Our target was uracil phosphoribosyltransferase from Synechococcus elongatus, an enzyme that recycles uracil into the nucleotide UMP. The site joined a strand near its amino terminus to a helix and a stretch of loop and strand much later in the chain.

The target sequence: MAPQLRIFVPPHPLIRHWLGIARDRQTPTPLFRTAIAELGRWLAYEAVREWLPTIPAAVQTPLAETPAEFVDFSQPLAIVPILRAGLGLVESVQQVLPTARIFHVGLKRDEVSLEPRCYLNHLPEQLEVNSRVLVLDPMLATGGSLLYTLDLLRDRGVSAEQVRVLSIVAAPPALQKLSQAYPALTIYSAIIDEQLNDKGFIVPGLGDAGDRLFGTP

The starting design, a minibinder of 63 residues: QRLDVFNEEQLKELLRIAELVKEEPGSSLIVDFGGHEVDLDSEPKSVNDVIDQLRALIAKAQQ

Computed backbone of the complex, before any changes:
């Protein structure tokens, strides 16, 4: 069977709650930042559910010995936030995955061509063949930033099967494009919105996540 | 696949994705809303059937 891109929209009332706060144009920057962090926490919880490696071990309770299961944090795990907006997810996702290495990728979109330009790349030259990589990209509009980052990861030995993406809002144009380029990719998103406007913004969306996170015009 | 389990907003989102998939041969993805999967495949008979069903359900939901 040929792989197909999968996008999961988890049915979680906490995700819907914080999404509502993030969407509201009246939400002030400190509360918006809290909403993005909480979305990151619960999306990360969902994204790792059957993905993290585990090892069995016995534990001694106050009453008895019993089998237990532990996350195997000795296996390599990476968080790749796409800046700026991905920074809003980092701290909460790191709290879920405390041993993960963090490799920032800084991209900015050309306002005319809409193509990404890389101004920062902390990725090592190679990543382990058994690494799990969590890419943080809150706004999947055209898919250009994520595609650029996935190309960087591929060049460093990371296949799409090793990657899961955390997104807050995804648009159909991004999903269609990603499905052709990376059919083995898995995405967790708080919501899928209907379309992009003529400026490439997701509608209804939540505005510019980077500007709302960091208080810039 | 059961499309009548989705609300109006989900149906509109699925329709938009299906329309883009139809425009680009070789496109294929699965959308999972809380355990309800929809397979959107660019095969003309498959994607056209899904589009027709989505449009009918959207029209019904807007009544």
């Amino acid at each position: 069977m040929a792989p197909q891109l999968r996008i999961f929209v988890p049915p979680h009332p906490l995700i819907r709650h914080w999404l509502g706060i993030a969407r509201d144009r009246q939400t002030p920057t400190p509360l918006f930042r809290t909403a993005i962090a909480e979305l990151g926490r619960w999306l990360a919880y969902e994204a790792v559910r059957e993905w993290l490696p585990t090892i069995p071990a016995a534990v001694q309770t106050p009453l008895a010995e019993t089998p237990a299961e532990f996350v195997d944090f000795s296996q390599p795990l990476a968080i790749v936030p796409i800046l700026r907006a991905g920074l809003g997810l980092v701290e909460s996702v790191q709290q879920v995955l405390p041993t993960a290495r963090i490799f920032h990728v800084g991209l900015k979109r050309d306002e005319v061509s809409l193509e990404p330009r890389c101004y920062l790349n902390h990725l090592p030259e190679q990543l382990e063949v058994n690494s799990r990589v969590l890419v943080l990209d809150p706004m999947l509009a055209t898919g250009g930033s994520l595609l650029y980052t996935l190309d960087l990861l591929r060049d460093r030995g990371v296949s799409a099967e090793q990657v899961r993406v955390l997104s807050i809002v995804a648009a159909p144009p991004a999903l269609q494009k990603l499905s052709q380029a990376y059919p083995a990719l898995t995405i967790y998103s708080a919501i899928i919105d209907e379309q992009l406007n003529d400026k490439g913004f997701i509608v209804p969306g939540l505005g510019d996540a980077g500007d709302r996170l960091f208080g810039t015009p | 696949q059961r499309l009548d389990v989705f609300n109006e907003e989900q149906l509109k989102e699925l329709l938009r994705i299906a329309e883009l998939v139809k425009e680009e041969p070789g496109s294929s993805l699965i959308v999972d809303f809380g355990g309800h999967e929809v397979d959107l495949d660019s095969e003309p008979k498959s994607v056209n059937d899904v589009i027709d069903q989505l449009r009918a359900l959207i029209a019904k939901a807007q009544q």

Nothing here was measured: the structures were predicted by computer, and each outcome was computed from the modelled interface.

At the start, the binder's first strand paired with the target's through backbone hydrogen bonds, while its first helix lay against target Pro172, Pro173 and Ile192. Each trial was made from, and compared with, the best design so far, which we'll call the parent.

## Trial 1: Positions 20 and 33

We begin with two binder substitutions, Leu20 to Trp and Phe33 to Ile. The leucine had rested on target Pro172, Pro173 and Gln176, the phenylalanine on target Val9 and Ile192. Predicted affinity fell, and the parent stayed. Trp20 no longer reached the glutamine, and Ile33 kept only the valine. Either loss could have outweighed the polar contacts gained elsewhere.

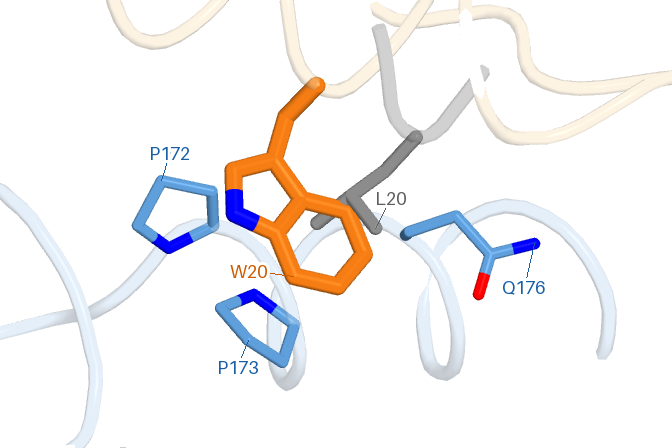
Binder Leu20 to Trp, with the old side chain gray, the new one orange, and target Pro172, Pro173 and Gln176 blue. Only one of the repeated predictions is pictured each time, with dashes for its possible hydrogen bonds; the discussion ignores those that don't recur across predictions.

## Trial 2: Position 31

Next came Val31 to Trp in the binder's first strand, where valine lay against target Ile7. This was predicted to weaken binding severely and was dropped. The binder could not be placed reliably, so there were no contacts to read. Perhaps the bulky ring had no room beside the paired strands.

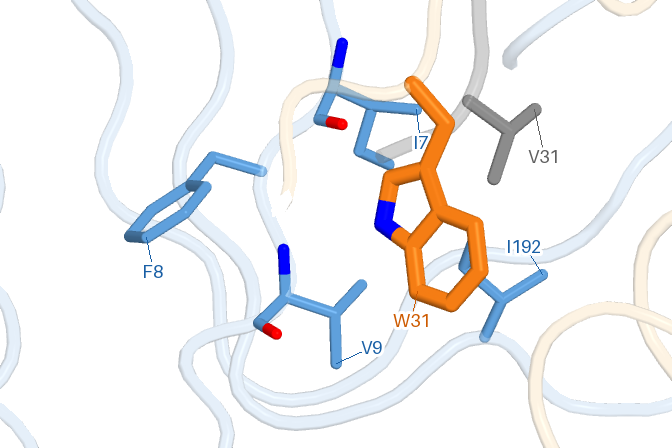
Binder Val31 to Trp, with target Ile7, Phe8, Val9 and Ile192.

## Trial 3: Position 28

On the same strand, Ser28 to Val replaced a residue hydrogen-bonded to target Gln4. The variant came out far behind in the prediction, and the parent remained. Again no trustworthy bound arrangement emerged. Valine lacks serine's hydroxyl and adds a branch beside the backbone, so crowding was a possible cause.

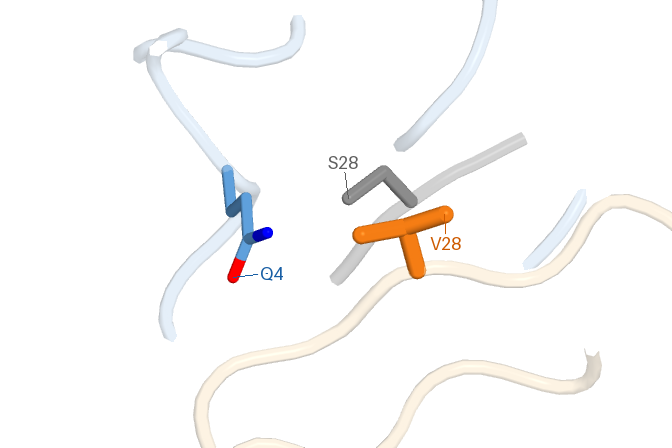
Binder Ser28 to Val, beside target Gln4.

## Trial 4: Position 16

Over on the binder's helix, Arg16 to Lys changed a side chain that leaned on target Pro172. The substitution was predicted to diminish binding and was not kept. Lysine formed a salt bridge with target Glu194 but left the proline, suggesting that covering this ring mattered more than pairing charges.

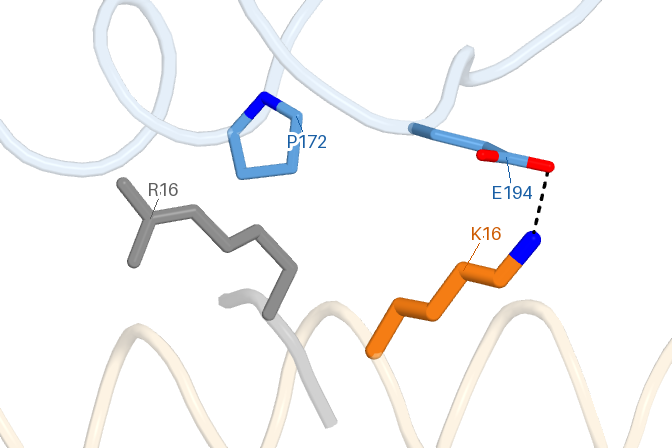
Binder Arg16 to Lys, with target Pro172 and Glu194.

## Trial 5: Position 31

Val31 to Ile added one carbon to the binder side chain touching target Ile7. Predicted affinity probably fell, so valine stayed. Isoleucine met the same partner, and binder Arg16 picked up contacts with target Glu194. Nothing in those contacts explained a decline.

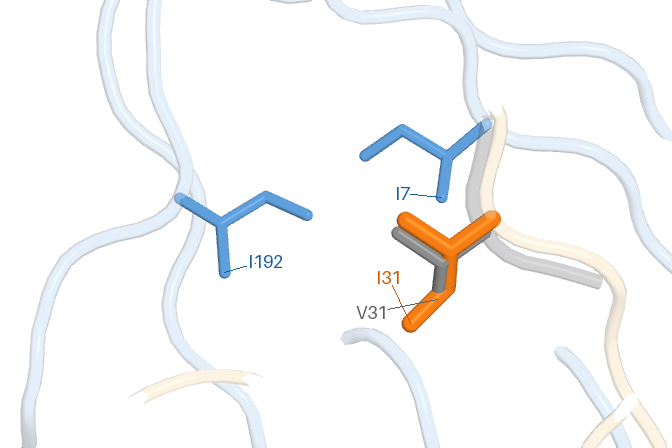
Binder Val31 to Ile, near target Ile7 and Ile192.

## Trial 6: Position 27

In a binder loop, Ser27 to His replaced a residue hydrogen-bonded to target Gln176 and Gln180. It came out behind in the prediction and was set aside. Histidine rested against target Gln176 and Ser179 without those bonds, while binder Leu20, Glu24 and Val31 lost packing. The larger ring may have shifted how the binder sat.

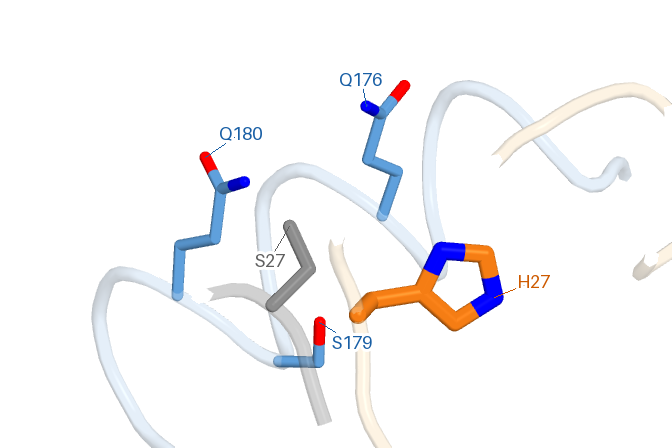
Binder Ser27 to His, with target Gln176, Ser179 and Gln180.

## Trial 7: Positions 9 and 33

Now consider Glu9 to Phe together with Phe33 to Trp. The binder's glutamate had no consistent partner, and its Phe33 touched target Val9 and Ile192. Predicted affinity rose, making this the new parent. Phe9 reached target Ile191, Trp33 retained both old partners, and binder Glu13 and Arg16 hydrogen-bonded to the backbone of target Glu194. Burying more nonpolar surface plausibly helped, though neither substitution was tested alone.

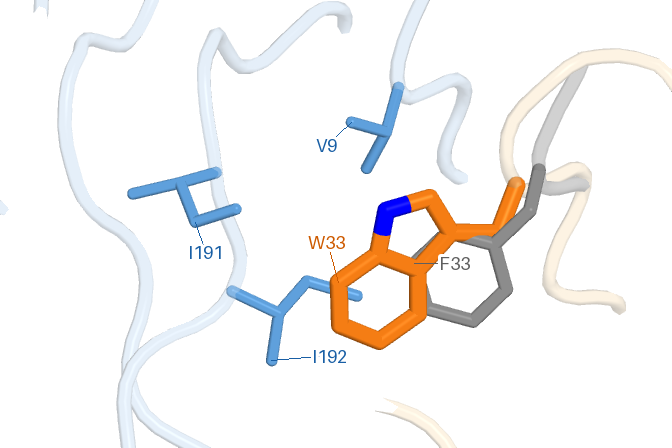
Binder Phe33 to Trp, with target Val9, Ile191 and Ile192.

## Trial 8: Position 40

Leu40 to Ile altered the binder's second strand, where leucine only grazed target Gln4. The variant came out slightly ahead in the prediction and was carried forward. Isoleucine was just as peripheral, leaving the small gain unexplained.

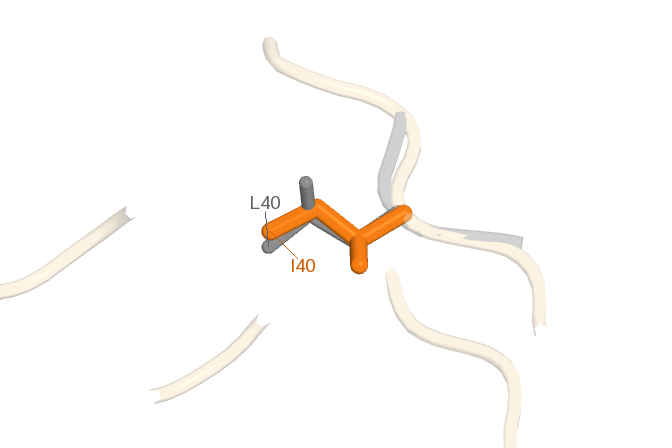
Binder Leu40 to Ile, with no target residue near enough to draw.

## Trial 9: Positions 24 and 32

This trial combined Glu24 to Asn and Asp32 to Glu. Binder Glu24 touched target Gln176, while binder Asp32 lay on target Phe8 and shared backbone hydrogen bonds with target Ile7 and Val9. Predicted affinity hardly moved, and the parent stood. Both new residues kept those contacts. Binder Ser27 rearranged along the target helix and binder Arg16 lost a salt bridge to target Glu194, so gains and losses may have cancelled.

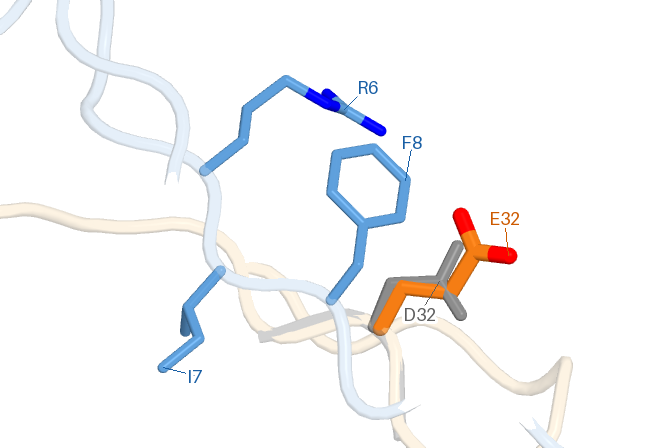
Binder Asp32 to Glu, with target Arg6, Ile7 and Phe8.

## Trial 10: Position 24

Glu24 to Asn was then tried alone, at the binder loop position touching target Gln176. It was predicted to strengthen binding and joined the parent. Asparagine kept that contact. Binder Ser27 traded its hydrogen bond to the glutamine for packing on the target helix and a backbone hydrogen bond with target Ser179, while binder Ser28 lost its bond to target Gln4. A shorter, neutral residue may have let the loop settle, a benefit that Glu32 had apparently offset.

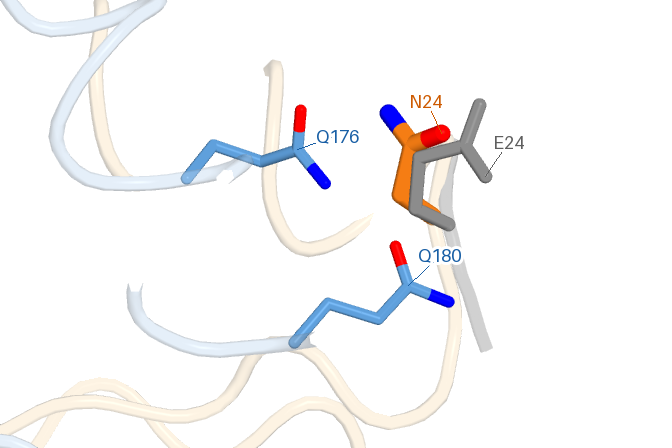
Binder Glu24 to Asn, near target Gln176 and Gln180.

## Trial 11: Position 16

Arg16 to Tyr replaced a binder residue that touched target Pro172 and Glu194 and hydrogen-bonded to the latter's backbone. In the prediction, tyrosine came out ahead, and it was retained. It touched both old partners and target Pro173 as well. Aromatic rings stack well on prolines, which could explain why tyrosine helped where lysine had not.

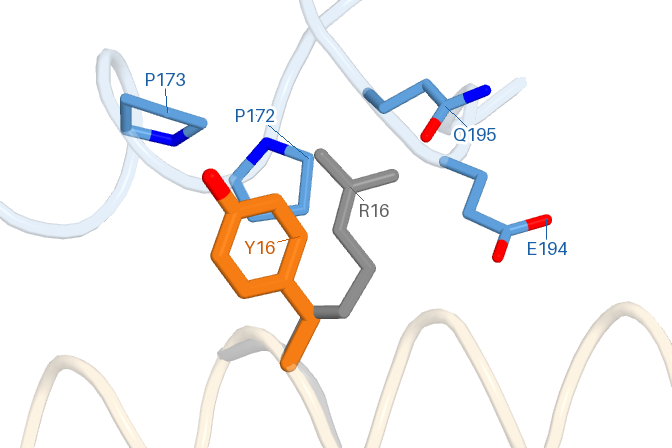
Binder Arg16 to Tyr, with target Pro172, Pro173, Glu194 and Gln195.

## Trial 12: Position 20

A helical turn away, Leu20 to Val shortened the binder side chain spanning target Pro172, Pro173 and Gln176. Predicted affinity fell, so leucine remained. Valine reached only the glutamine, and binder Tyr16 slipped off target Pro173. Valine seemed too short to cover the prolines.

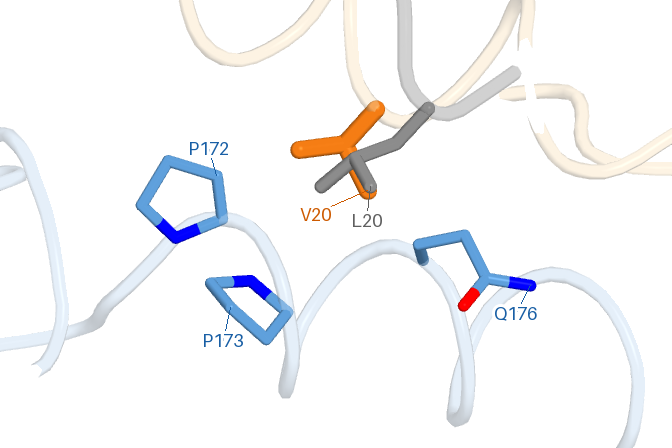
Binder Leu20 to Val, with target Pro172, Pro173 and Gln176.

## Trial 13: Position 13

Then came Glu13 to Val. The binder's glutamate lay against target Ile192, Asp193 and Glu194, hydrogen-bonding to the backbone of the last. The substitution was predicted to boost binding and gave a new parent. Valine gave up that bond but still touched target Ile192 and Glu194. The likely benefit was removing a negative charge from beside an acidic patch.

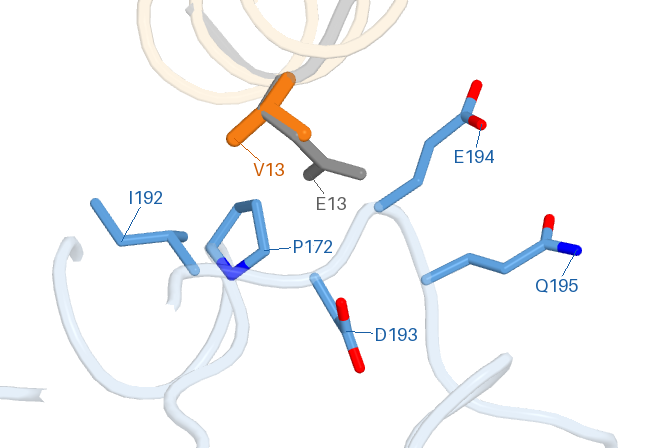
Binder Glu13 to Val, with target Pro172, Ile192, Asp193, Glu194 and Gln195.

## Trial 14: Positions 29 and 32

Back on the binder's first strand, Leu29 to Ile and Asp32 to Ile changed residues resting on target Leu5 and Phe8, respectively. The prediction was essentially a tie, and neither was kept. Ile29 switched to target Leu175 and Ser179, while Ile32 added target Arg6 and preserved the strand pairing. Packing appeared to be redistributed without net benefit.

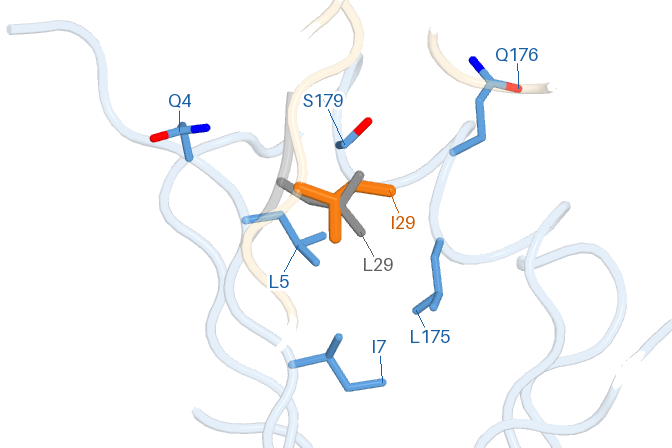
Binder Leu29 to Ile, with target residues including Leu5, Leu175 and Ser179.

## Trial 15: Position 32

Asp32 to Leu replaced the binder's aspartate against target Phe8. Predicted affinity stayed about level, and the parent was unchanged. Leucine kept that contact and the backbone bonds and also touched target Arg6, but binder Glu37 lost its salt bridge to that arginine. The exchange may have been roughly even.

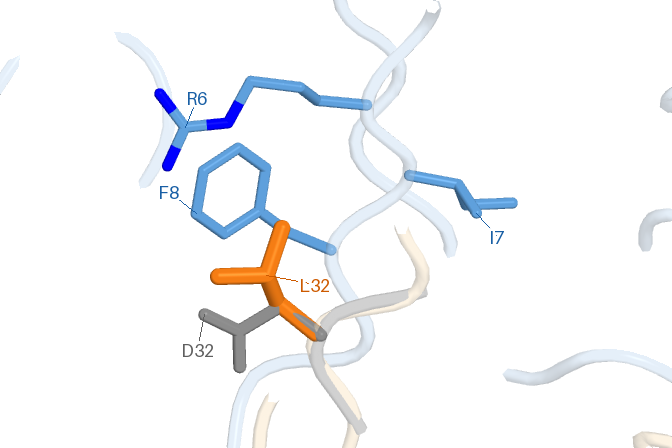
Binder Asp32 to Leu, with target Arg6, Ile7 and Phe8.

## Trial 16: Position 31

Val31 to Ile returned on the current parent, whose valine still touched target Ile7. This time it made little difference to predicted binding, and valine was retained. Isoleucine kept the same contact, suggesting that an extra carbon could fit but offered nothing.

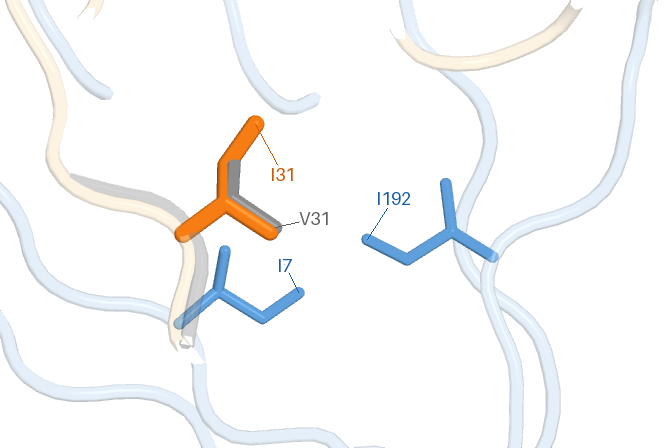
Binder Val31 to Ile, with target Ile7 and Ile192.

## Trial 17: Positions 27 and 32

Ser27 to Thr was paired with Asp32 to Glu. The binder's serine hydrogen-bonded to target Gln176, and its aspartate lay on target Phe8. The variant drew about even in the prediction and was not adopted. Threonine exchanged the hydrogen bond for packing on target Gln176 and Gln180, and Glu32 preserved the aspartate's contacts. Extra packing by binder Phe9 and Tyr16 may have balanced the hydrogen bonds lost around the loop.

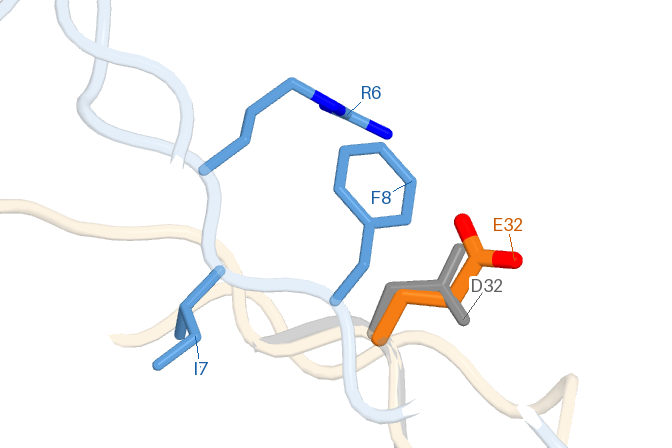
Binder Asp32 to Glu, beside target Arg6, Ile7 and Phe8.

## What this target wants

The best design overall came from trial 13 and finished far ahead of the start in the prediction. It carried Glu9 to Phe, Glu13 to Val, Arg16 to Tyr, Glu24 to Asn, Phe33 to Trp and Leu40 to Ile, and its interface was modelled with confidence.

Its sequence: QRLDVFNEFQLKVLLYIAELVKENPGSSLIVDWGGHEVDIDSEPKSVNDVIDQLRALIAKAQQ

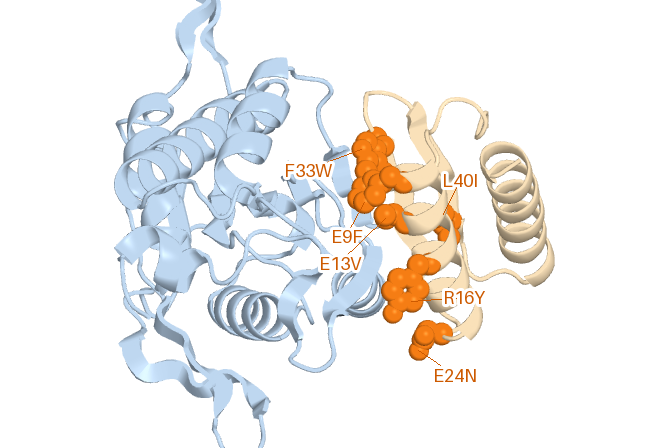
The whole final complex, with the target pale blue, the binder pale orange and side chains that differ from the start as orange spheres.

So what should you take away? The favored designs paired binder residues 30 to 34 with the backbone of target Leu5, Ile7 and Val9. Binder position 32 tolerated several side chains, probably because its backbone did much of the work, whereas position 31 did best with a compact valine.

On the binder's helix, the predictions favored tyrosine at 16 and leucine at 20 over the target's prolines, and an uncharged valine at 13 beside its acidic patch. Phe9 and Trp33 were favored as a pair, against target Ile191 and Ile192. Around the binder's loop, the preference was for small polar residues: asparagine at 24 and serine at 27 and 28.

The predictions argued most strongly against tryptophan at 31 and valine at 28, and also against histidine at 27 and substitutions that uncovered target Pro172 and Pro173.